Reshaping a nanobody against isopentenyl-diphosphate Delta-isomerase

The starting design is a 126-residue nanobody that sits against a largely helical patch near the C-terminus of its target, isopentenyl-diphosphate Delta-isomerase from Actinomycetes. All structures and outcomes here are computed predictions, and none has been tested experimentally.

Target sequence: MTLLQEHSDDSQAEQEVVVLCNPDGAPRGTALKAEVHTTQTPLHRAFSCYIFDEDAHLLLTRRAVGKKTWPGVWTNSVCGHPSPGESDEEAIYRRLAEELGASANAHPHPVLPFFSYEAVDASGIMEREFCPVYRLDIQRQQLGLDPNPDEVAQILWVPFDKVVRTATFIPELLSPWMVEQLSQWPDTV

Starting nanobody: QVQLQESGGGLVQAGGSLTLSCAVSGLISRIQSTGWFRQAPGKEREFVAAIIRLIDFTYYTDSVKGRFTISRDNAKNTVFLQMNSLKPEDTAVYYCAAGKPITVDLIQRPSGYAYWGQGTQVTVSS

The predicted pose of the binder on its target:
């Protein structure tokens, strides 16, 4: 995998890499993020993080309309791709800041540590991820939300049981990975 | 890895009642929904009712609404189907199924469920 060396203004975004992985999530190389999503996307590492406040309300985010994949679609709180050598927890905190302008003192806890999925969006682009799922339990007023409009179009705090009912009755309103993650959600208090 | 055992079937007169039980054992953490299906001789297996663990949600096929009630006892890992006002057309082998699906479309389909019981016969005489 060769980084582009000739394009200074776009080089940070086009030089961003994702971690390719085996089905068990073990790293096996890297690929440029700008090139990785095709009709035959290689399996790569990601994460999903569900942020709950003190009343068990889930923070939902609507993807910005300018996103390459699933633009304008409602989904979990934070998603992203760890960089090489970055832990999932480090990636969660980084994307919290980048997407939501937020920080948290709490540590994320795994919910589905071996979750993986593939899906094709409306444009025909495939996503294939080994995507451990985490939850982050916070006090809402300590989170400090200031969403980045390039990443997030809208946010909404919703009781978790109502989110699950949405996936039950109208799964098309939520991202396909969120519906699948909810179908595997563990029995918790 | 998940085992399902139905019980409570039998012979009953039209208008009567039966309660079916489905005991779930093994890797129960892999189960989000439990459903009941039935198959009459010469017919396809059809959906009867389902319950979703994560929320208090039950769903029924139209022909049993108001007569059948699905419920769950979390302490015993058992799902029940209370069948009232039984009709001869309810005669079938009743199967318990379990799996991950949470959407209304998938909970109605046999293909949505990874685990199945052996079935219990319900016969409704006129």
């Amino acid at each position: 995998m060769t980084l582009l060396q000739e394009h200074s203004d776009d080089s940070q975004a086009e030089q961003e890499v994702v971690v390719l992985c085996n089905p068990d999530g073990a790293p096996r190389g890297t690929a440029l993020k700008a090139e990785v999503h095709t009709t035959q996307t290689p399996l790569h590492r990601a994460f999903s993080c569900y942020i709950f406040d003190e009343d068990a309300h889930l923070l939902l985010t609507r993807r910005a309309v300018g996103k390459k994949t699933w633009p304008g679609v409602w989904t979990n709180s934070v998603c992203g791709h760890p960089s090489p050598g970055e832990s999932d927890e480090e990636a969660i905190y980084r994307r919290l800041a980048e997407e939501l302008g937020a920080s948290a003192n709490a540590h994320p806890h795994p919910v589905l540590p071996f979750f993986s999925y593939e899906a094709v969006d409306a444009s025909g682009i495939m996503e294939r991820e080994f995507c451990p799922v985490y939850r982050l339990d916070i006090q809402r007023q300590q989170l400090g939300l200031d969403p980045n409009p390039d990443e997030v179009a809208q946010i909404l705090w919703v009781p978790f049981d109502k989110v699950v009912r949405t996936a039950t009755f109208i799964p098309e309103l939520l991202s396909p990975w969120m519906v699948e993650q909810l179908s595997q959600w563990p029995d918790t208090v | 890895q998940v085992q399902l055992q139905e019980s409570g079937g039998g012979l009953v007169q039209a208008g009567g009642s039966l309660t079916l039980s489905c005991a779930v054992s093994g890797l129960i953490s892999r189960i989000q929904s439990t459903g009941w299906f039935r198959q009459a001789p010469g017919k396809e297996r059809e959906f009867v009712a389902a319950i979703i663990r994560l929320i208090d949600f039950t769903y029924y096929t139209d022909s049993v609404k108001g007569r059948f009630t699905i419920s769950r006892d979390n302490a015993k890992n058992t799902v029940f189907l209370q069948m009232n006002s039984l009709k001869p057309e309810d005669t079938a082998v009743y199967y318990c199924a379990a799996g991950k699906p949470i959407t209304v479309d998938l909970i109605q389909r046999p293909s949505g469920y990874a685990y199945w019981g052996q079935g219990t016969q319900v016969t409704v005489s006129s």

Numbering runs sequentially along each chain and follows no antibody scheme. The nanobody's CDR2 lies along the target's helical residues from Phe160 to Phe169 and reaches the loop at Trp185 and Asp187. CDR3 meets Thr168, Phe169, Pro171 and the stretch from Leu182 to Gln184, while CDR1 contributes Gln32. Each candidate is made from, and compared with, the current lead, which at first is this design.

The first candidate, L54G in CDR2, is predicted to be strongly detrimental. The binder's Leu54 rests against the target's Phe160, Val164 and Trp185, whereas the glycine version cannot be placed on the target with confidence. Removing the side chain probably leaves this hydrophobic patch uncovered and loosens the loop.

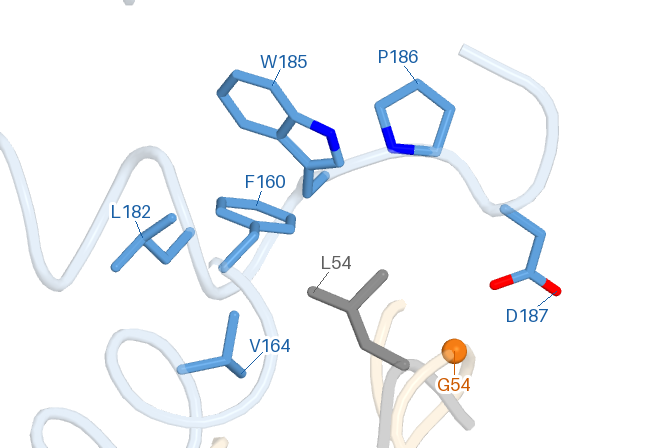
L54G near the target's Phe160, Val164 and Trp185, with the old side chain in gray, the new residue in orange and target residues in blue. The close-ups each come from a single predicted structure, whose polar contacts are dashed; the discussion ignores those that don't recur across predictions.

With Q32R in place, the binder is expected to fall far short of the current lead. Gln32 in CDR1 touches the target's Ser183 and hydrogen-bonds to the backbone of Trp185. Arginine yields no reliable binding geometry, perhaps because its longer, charged side chain cannot fit where the neutral amide does.

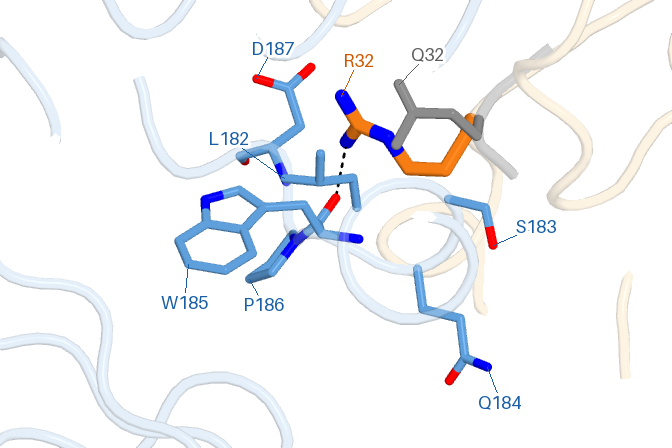
Q32R beside the target's Ser183, Gln184 and Trp185.

In the L54D variant, the modelled interaction is greatly weakened. Aspartate is close to leucine in size, but it would bring a negative charge to the target's Phe160, Val164 and Trp185, and no dependable complex emerges. Together with the glycine result, this suggests that position 54 needs nonpolar bulk.

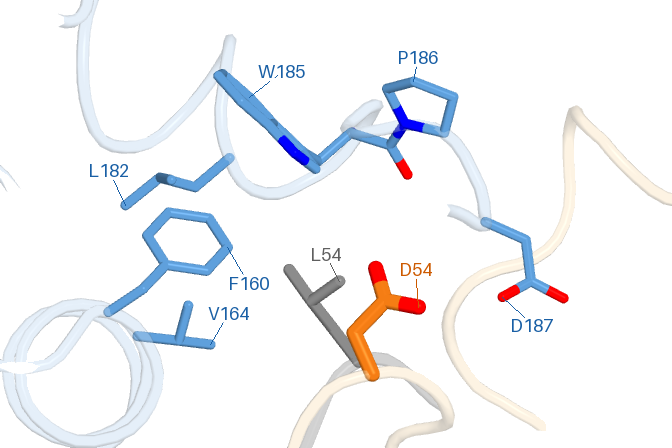
L54D laid onto the earlier design's pose, near the target's Phe160, Val164 and Trp185.

If CDR2 takes the mutation F57S, predicted affinity drops sharply. The ring of Phe57 lies against the target's Thr168 and Phe169, while the serine version has no clear placement. A small hydroxyl side chain presumably cannot replace the broad surface that the ring offers these residues.

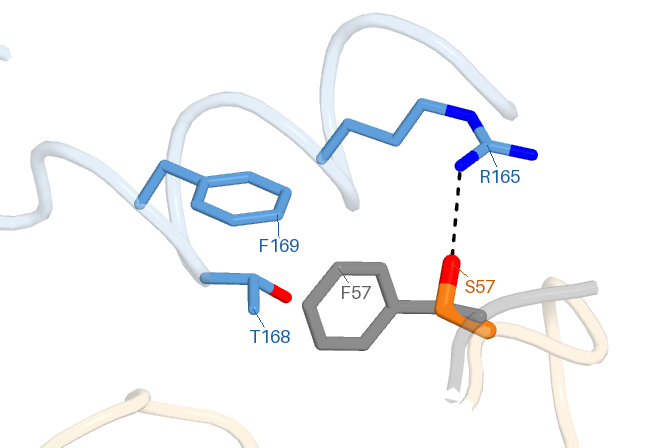
F57S beside the target's Arg165, Thr168 and Phe169.

The expected effect of R53H on affinity is detrimental. Arg53 in CDR2 forms a salt bridge with the target's Asp187 and a hydrogen bond to the backbone of Trp185. With histidine, the binder's position becomes uncertain. Histidine is shorter and mostly uncharged at neutral pH, so it probably cannot sustain that ion pair.

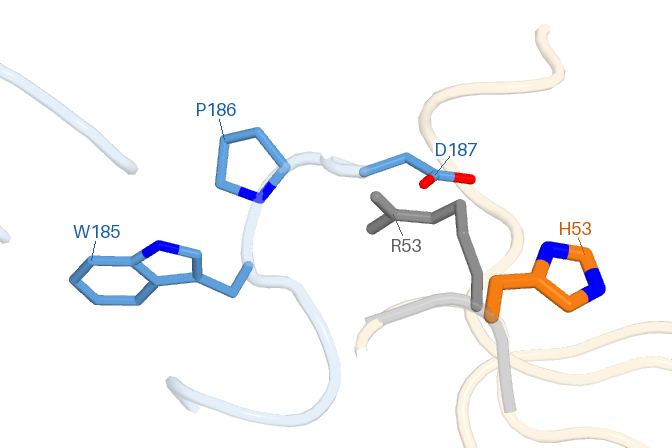
R53H beside the target's Trp185, Pro186 and Asp187.

Next comes I102F in CDR3, and the computed verdict is beneficial. Ile102 contacts the target's Leu182 and Ser183 and has a backbone hydrogen bond with Thr168. Phenylalanine gives up that bond but keeps both contacts and adds Val164 and Ala167, suggesting that the ring fills a hydrophobic space more completely. Elsewhere, the binder's Phe57 gains contact with the target's Arg165, and the binder's Tyr59 with Phe169. This candidate becomes the current lead.

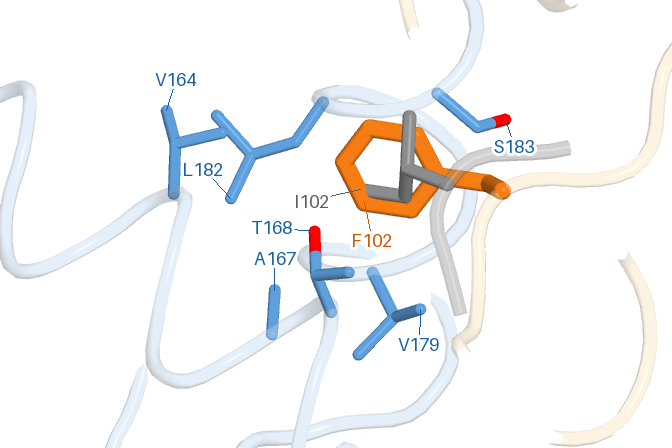
I102F among the target's Val164, Ala167, Leu182 and Ser183.

Carrying T103V, the binder is predicted to underperform the current lead by a wide margin. Thr103 in CDR3 sits against the target's Pro171. Valine has nearly the same shape, with a methyl in place of the hydroxyl, yet it gives no trustworthy complex. The one contact with proline does not explain so large a loss.

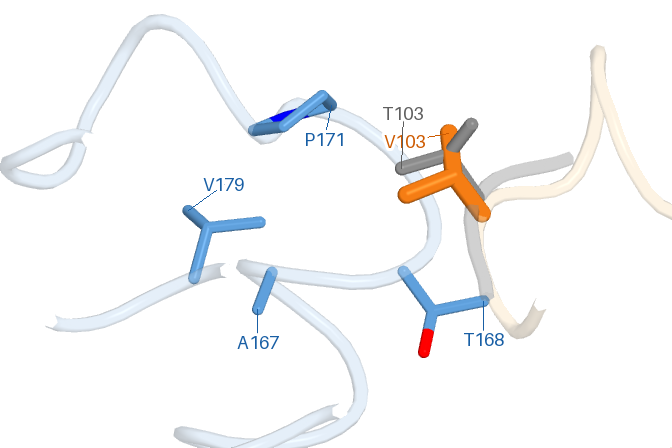
T103V beside the target's Ala167, Thr168 and Pro171.

In the L54I variant, the predicted interaction is strengthened. In the current lead, Leu54 touches only the target's Val164 and Trp185. Isoleucine keeps both and also reaches Phe160 and Leu182, while the binder's Phe102 picks up the target's Val179. The two side chains are equally large and both nonpolar, so branching closer to the backbone seems to suit the shape of this patch. L54I joins I102F in the current lead.

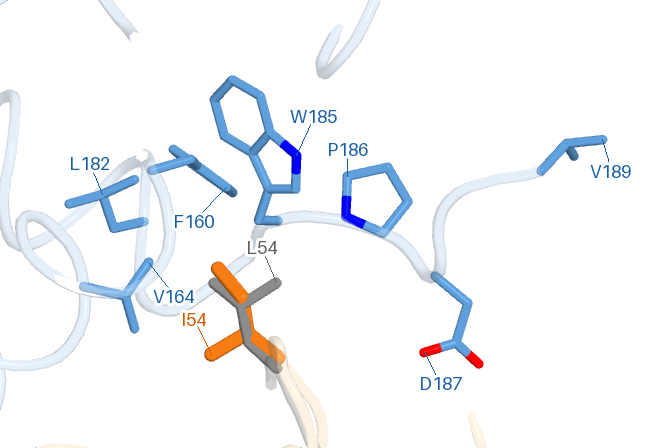
L54I among the target's Phe160, Val164, Leu182 and Trp185.

Should CDR3 take V104I, affinity will probably stay about the same. Valine and isoleucine both form a backbone-to-backbone hydrogen bond with the target's Thr168, and both lie against Thr168 and Phe169. The extra carbon finds no new partner, and the current lead keeps Val104.

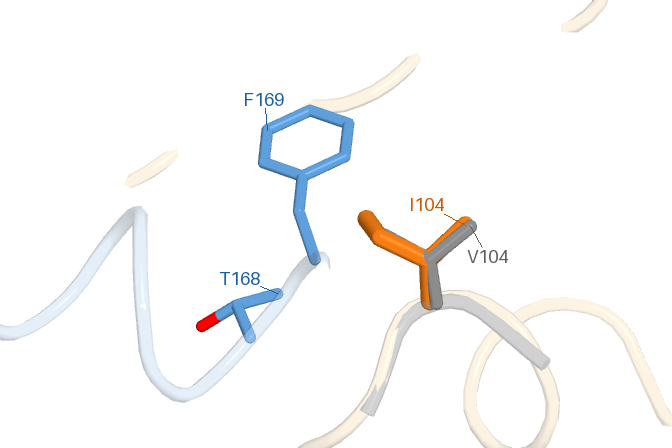
V104I beside the target's Thr168 and Phe169.

For F102E, the computed effect on affinity is severely detrimental. The binder's Phe102 now nestles among the target's Ala167, Val179, Leu182 and Ser183, but with glutamate the binding mode is unresolved. Burying a carboxylate among mostly nonpolar residues would strip away its water and offer no positive charge in return.

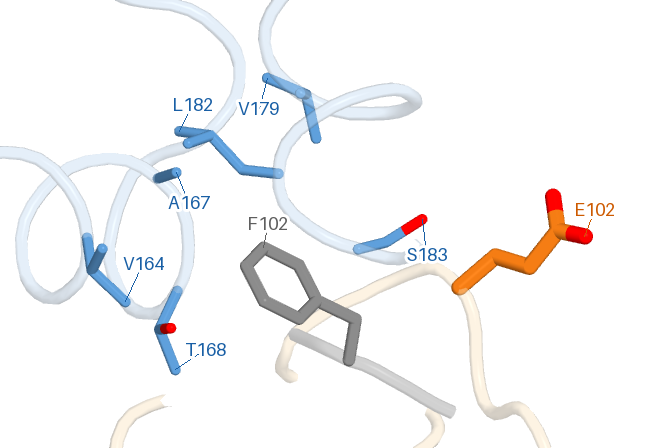
F102E laid onto the earlier design's pose, near the target's Ala167, Val179, Leu182 and Ser183.

The V104F candidate is judged strongly detrimental to predicted binding. Phenylalanine retains the backbone hydrogen bond with the target's Thr168 and the contact with Phe169, but no longer fits snugly against Thr168. Since isoleucine is tolerated, the ring may be too bulky or the wrong shape here, although the small change in contacts hardly accounts for the size of the drop.

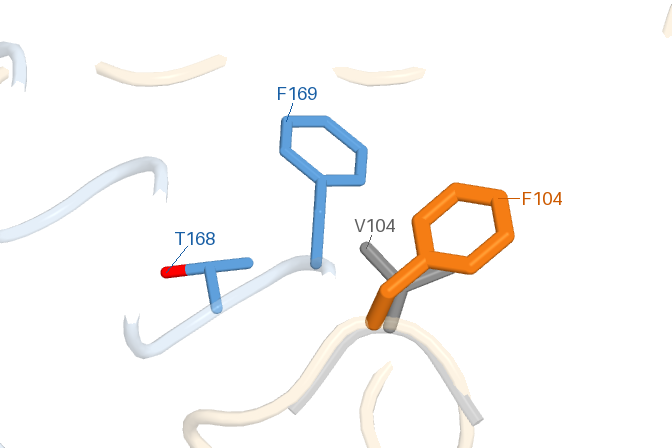
V104F beside the target's Thr168 and Phe169.

With T103V in place again, now alongside Ile54, the binder is expected to do far worse than the current lead. Threonine still touches the target's Pro171, and valine again leaves the complex ill defined. The hydroxyl might help shape CDR3 or face water, but the contacts do not settle the question.

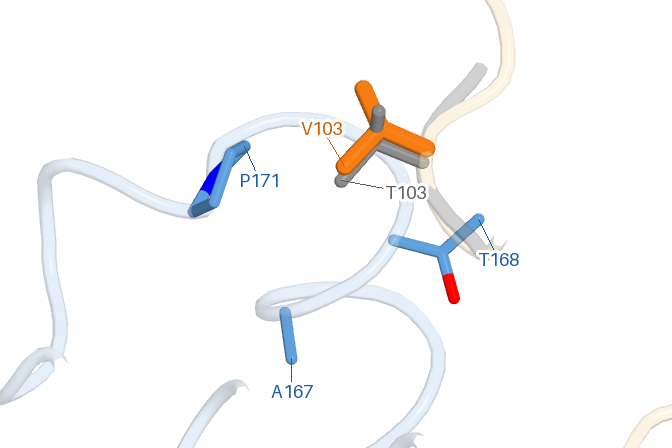
T103V near the target's Ala167, Thr168 and Pro171.

In the I55L variant, the modelled interaction grows stronger. Ile55 in CDR2 contacts the target's Asp161, Val164 and Arg165, and leucine trades Arg165 for the more hydrophobic Phe160. The binder's Phe57 also shifts, gaining the target's Asp161 and Val164 while losing Phe169, and Arg53 adds a hydrogen bond to the target's backbone at Gln184. The benefit may therefore come from the whole loop settling differently. I55L is carried forward.

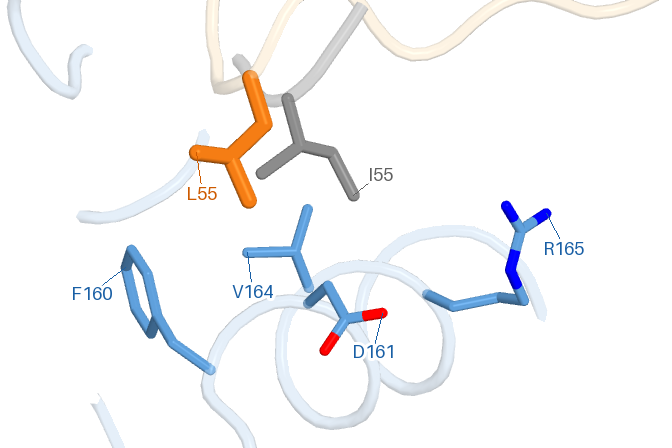
I55L beside the target's Phe160, Asp161, Val164 and Arg165.

If Y59I in CDR2 and V104I in CDR3 are made together, affinity is expected to increase. Tyr59 hydrogen-bonds to the target's Thr168 and touches both Thr168 and Phe169, whereas Ile59 touches only Phe169. Ile104 keeps the backbone hydrogen bond with Thr168 but otherwise also touches only Phe169. The binder's Phe57 gains both of these target residues and releases Asp161. The binder's Leu55 loses the target's Val164, and Arg53 loses its bond to Gln184.

Removing the tyrosine ring may make room for Phe57. However, Y59I is never tried alone, and V104I was neutral in an earlier lead, so the credit belongs to the pair. Both enter the current lead.

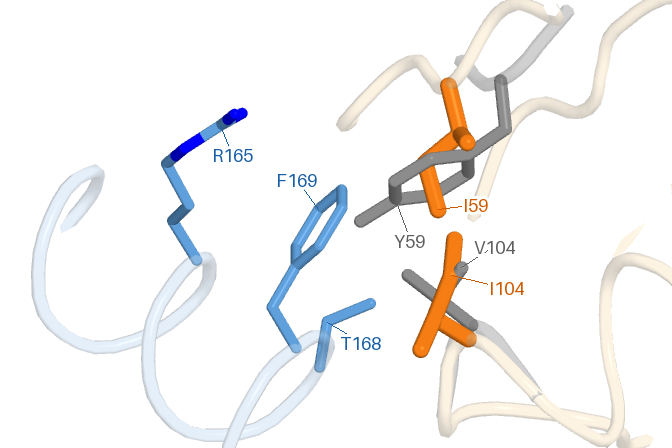
Y59I and V104I near the target's Arg165, Thr168 and Phe169.

The predicted effect of F102I, which restores the starting residue, is strongly detrimental. Isoleucine recovers the backbone hydrogen bond with the target's Thr168 and keeps Leu182 and Ser183, but loses the ring's contacts with Ala167 and Val179. The binder's Gln32 gains the target's Ser183 and Gln184, while Ile59 parts from Phe169. Filling the space around position 102 appears to be worth more than the hydrogen bond.

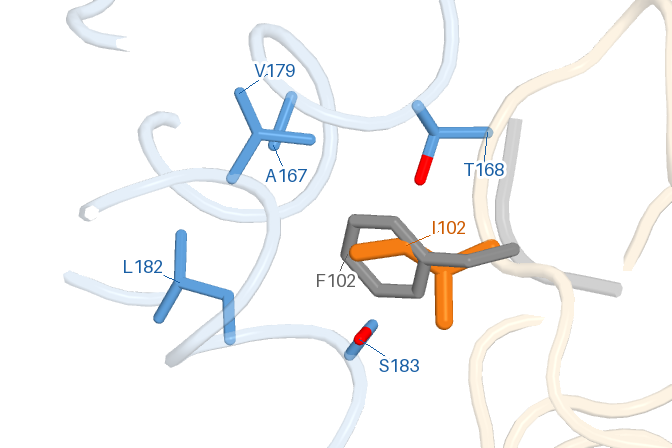
F102I among the target's Ala167, Thr168, Val179, Leu182 and Ser183.

For the R53Y candidate, the computed verdict is heavily detrimental. The binder's Arg53 lies against the target's Asp187 and forms a salt bridge with it, while tyrosine produces no convincing placement. Tyrosine can donate a hydrogen bond but has no positive charge. As with histidine, the likely cost is the missing ion pair.

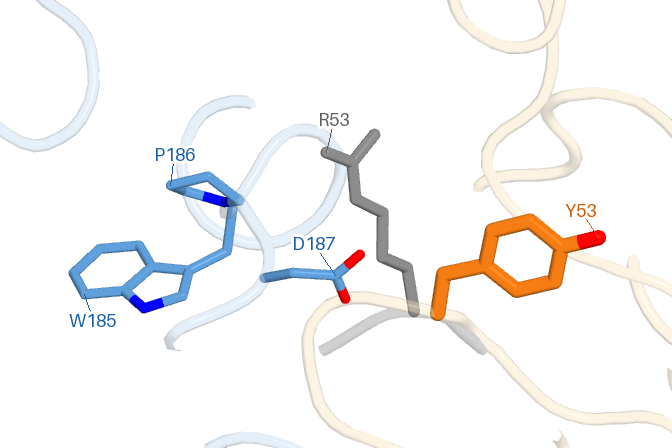
R53Y laid onto the earlier design's pose, near the target's Trp185, Pro186 and Asp187.

The best design overall carries L54I, I55L, Y59I, I102F and V104I. It is predicted to bind far better than the starting nanobody, and its interface is modelled with confidence.

Final nanobody: QVQLQESGGGLVQAGGSLTLSCAVSGLISRIQSTGWFRQAPGKEREFVAAIIRILDFTIYTDSVKGRFTISRDNAKNTVFLQMNSLKPEDTAVYYCAAGKPFTIDLIQRPSGYAYWGQGTQVTVSS

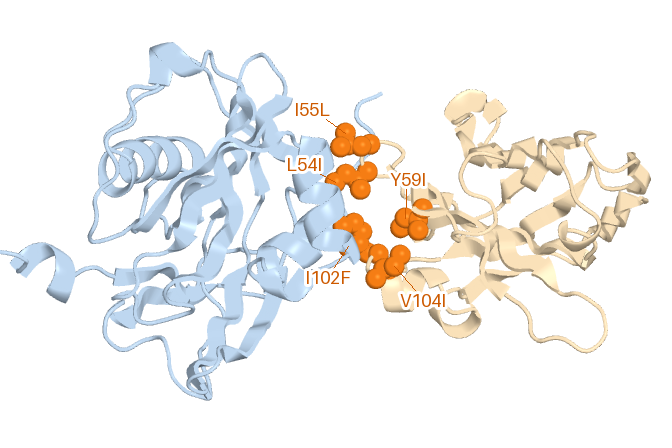
The whole final complex, with the target in pale blue, the binder in pale orange and the side chains that differ from the start as orange spheres.

For this target, the predictions favor well-fitted hydrophobic side chains on the helical patch. Binder position 54 does best with isoleucine against the target's Phe160, Val164, Leu182 and Trp185, and position 55 with leucine beside Phe160 and Asp161. Position 102 favors an aromatic ring reaching Ala167, Val179, Leu182 and Ser183. The binder's Phe57 covers the target's Val164, Arg165, Thr168 and Phe169, and isoleucines at 59 and 104, favored as a pair, also meet Phe169.

The polar features to keep are the backbone hydrogen bond from position 104 to the target's Thr168, threonine at 103 beside Pro171, and arginine at 53. That arginine pairs with the target's Asp187, as does the binder's framework residue Arg72 in the final model. The predictions argue against acidic residues at 54 or 102, smaller side chains at 54, 57 or 102, histidine or tyrosine at 53, arginine at 32, valine at 103 and phenylalanine at 104.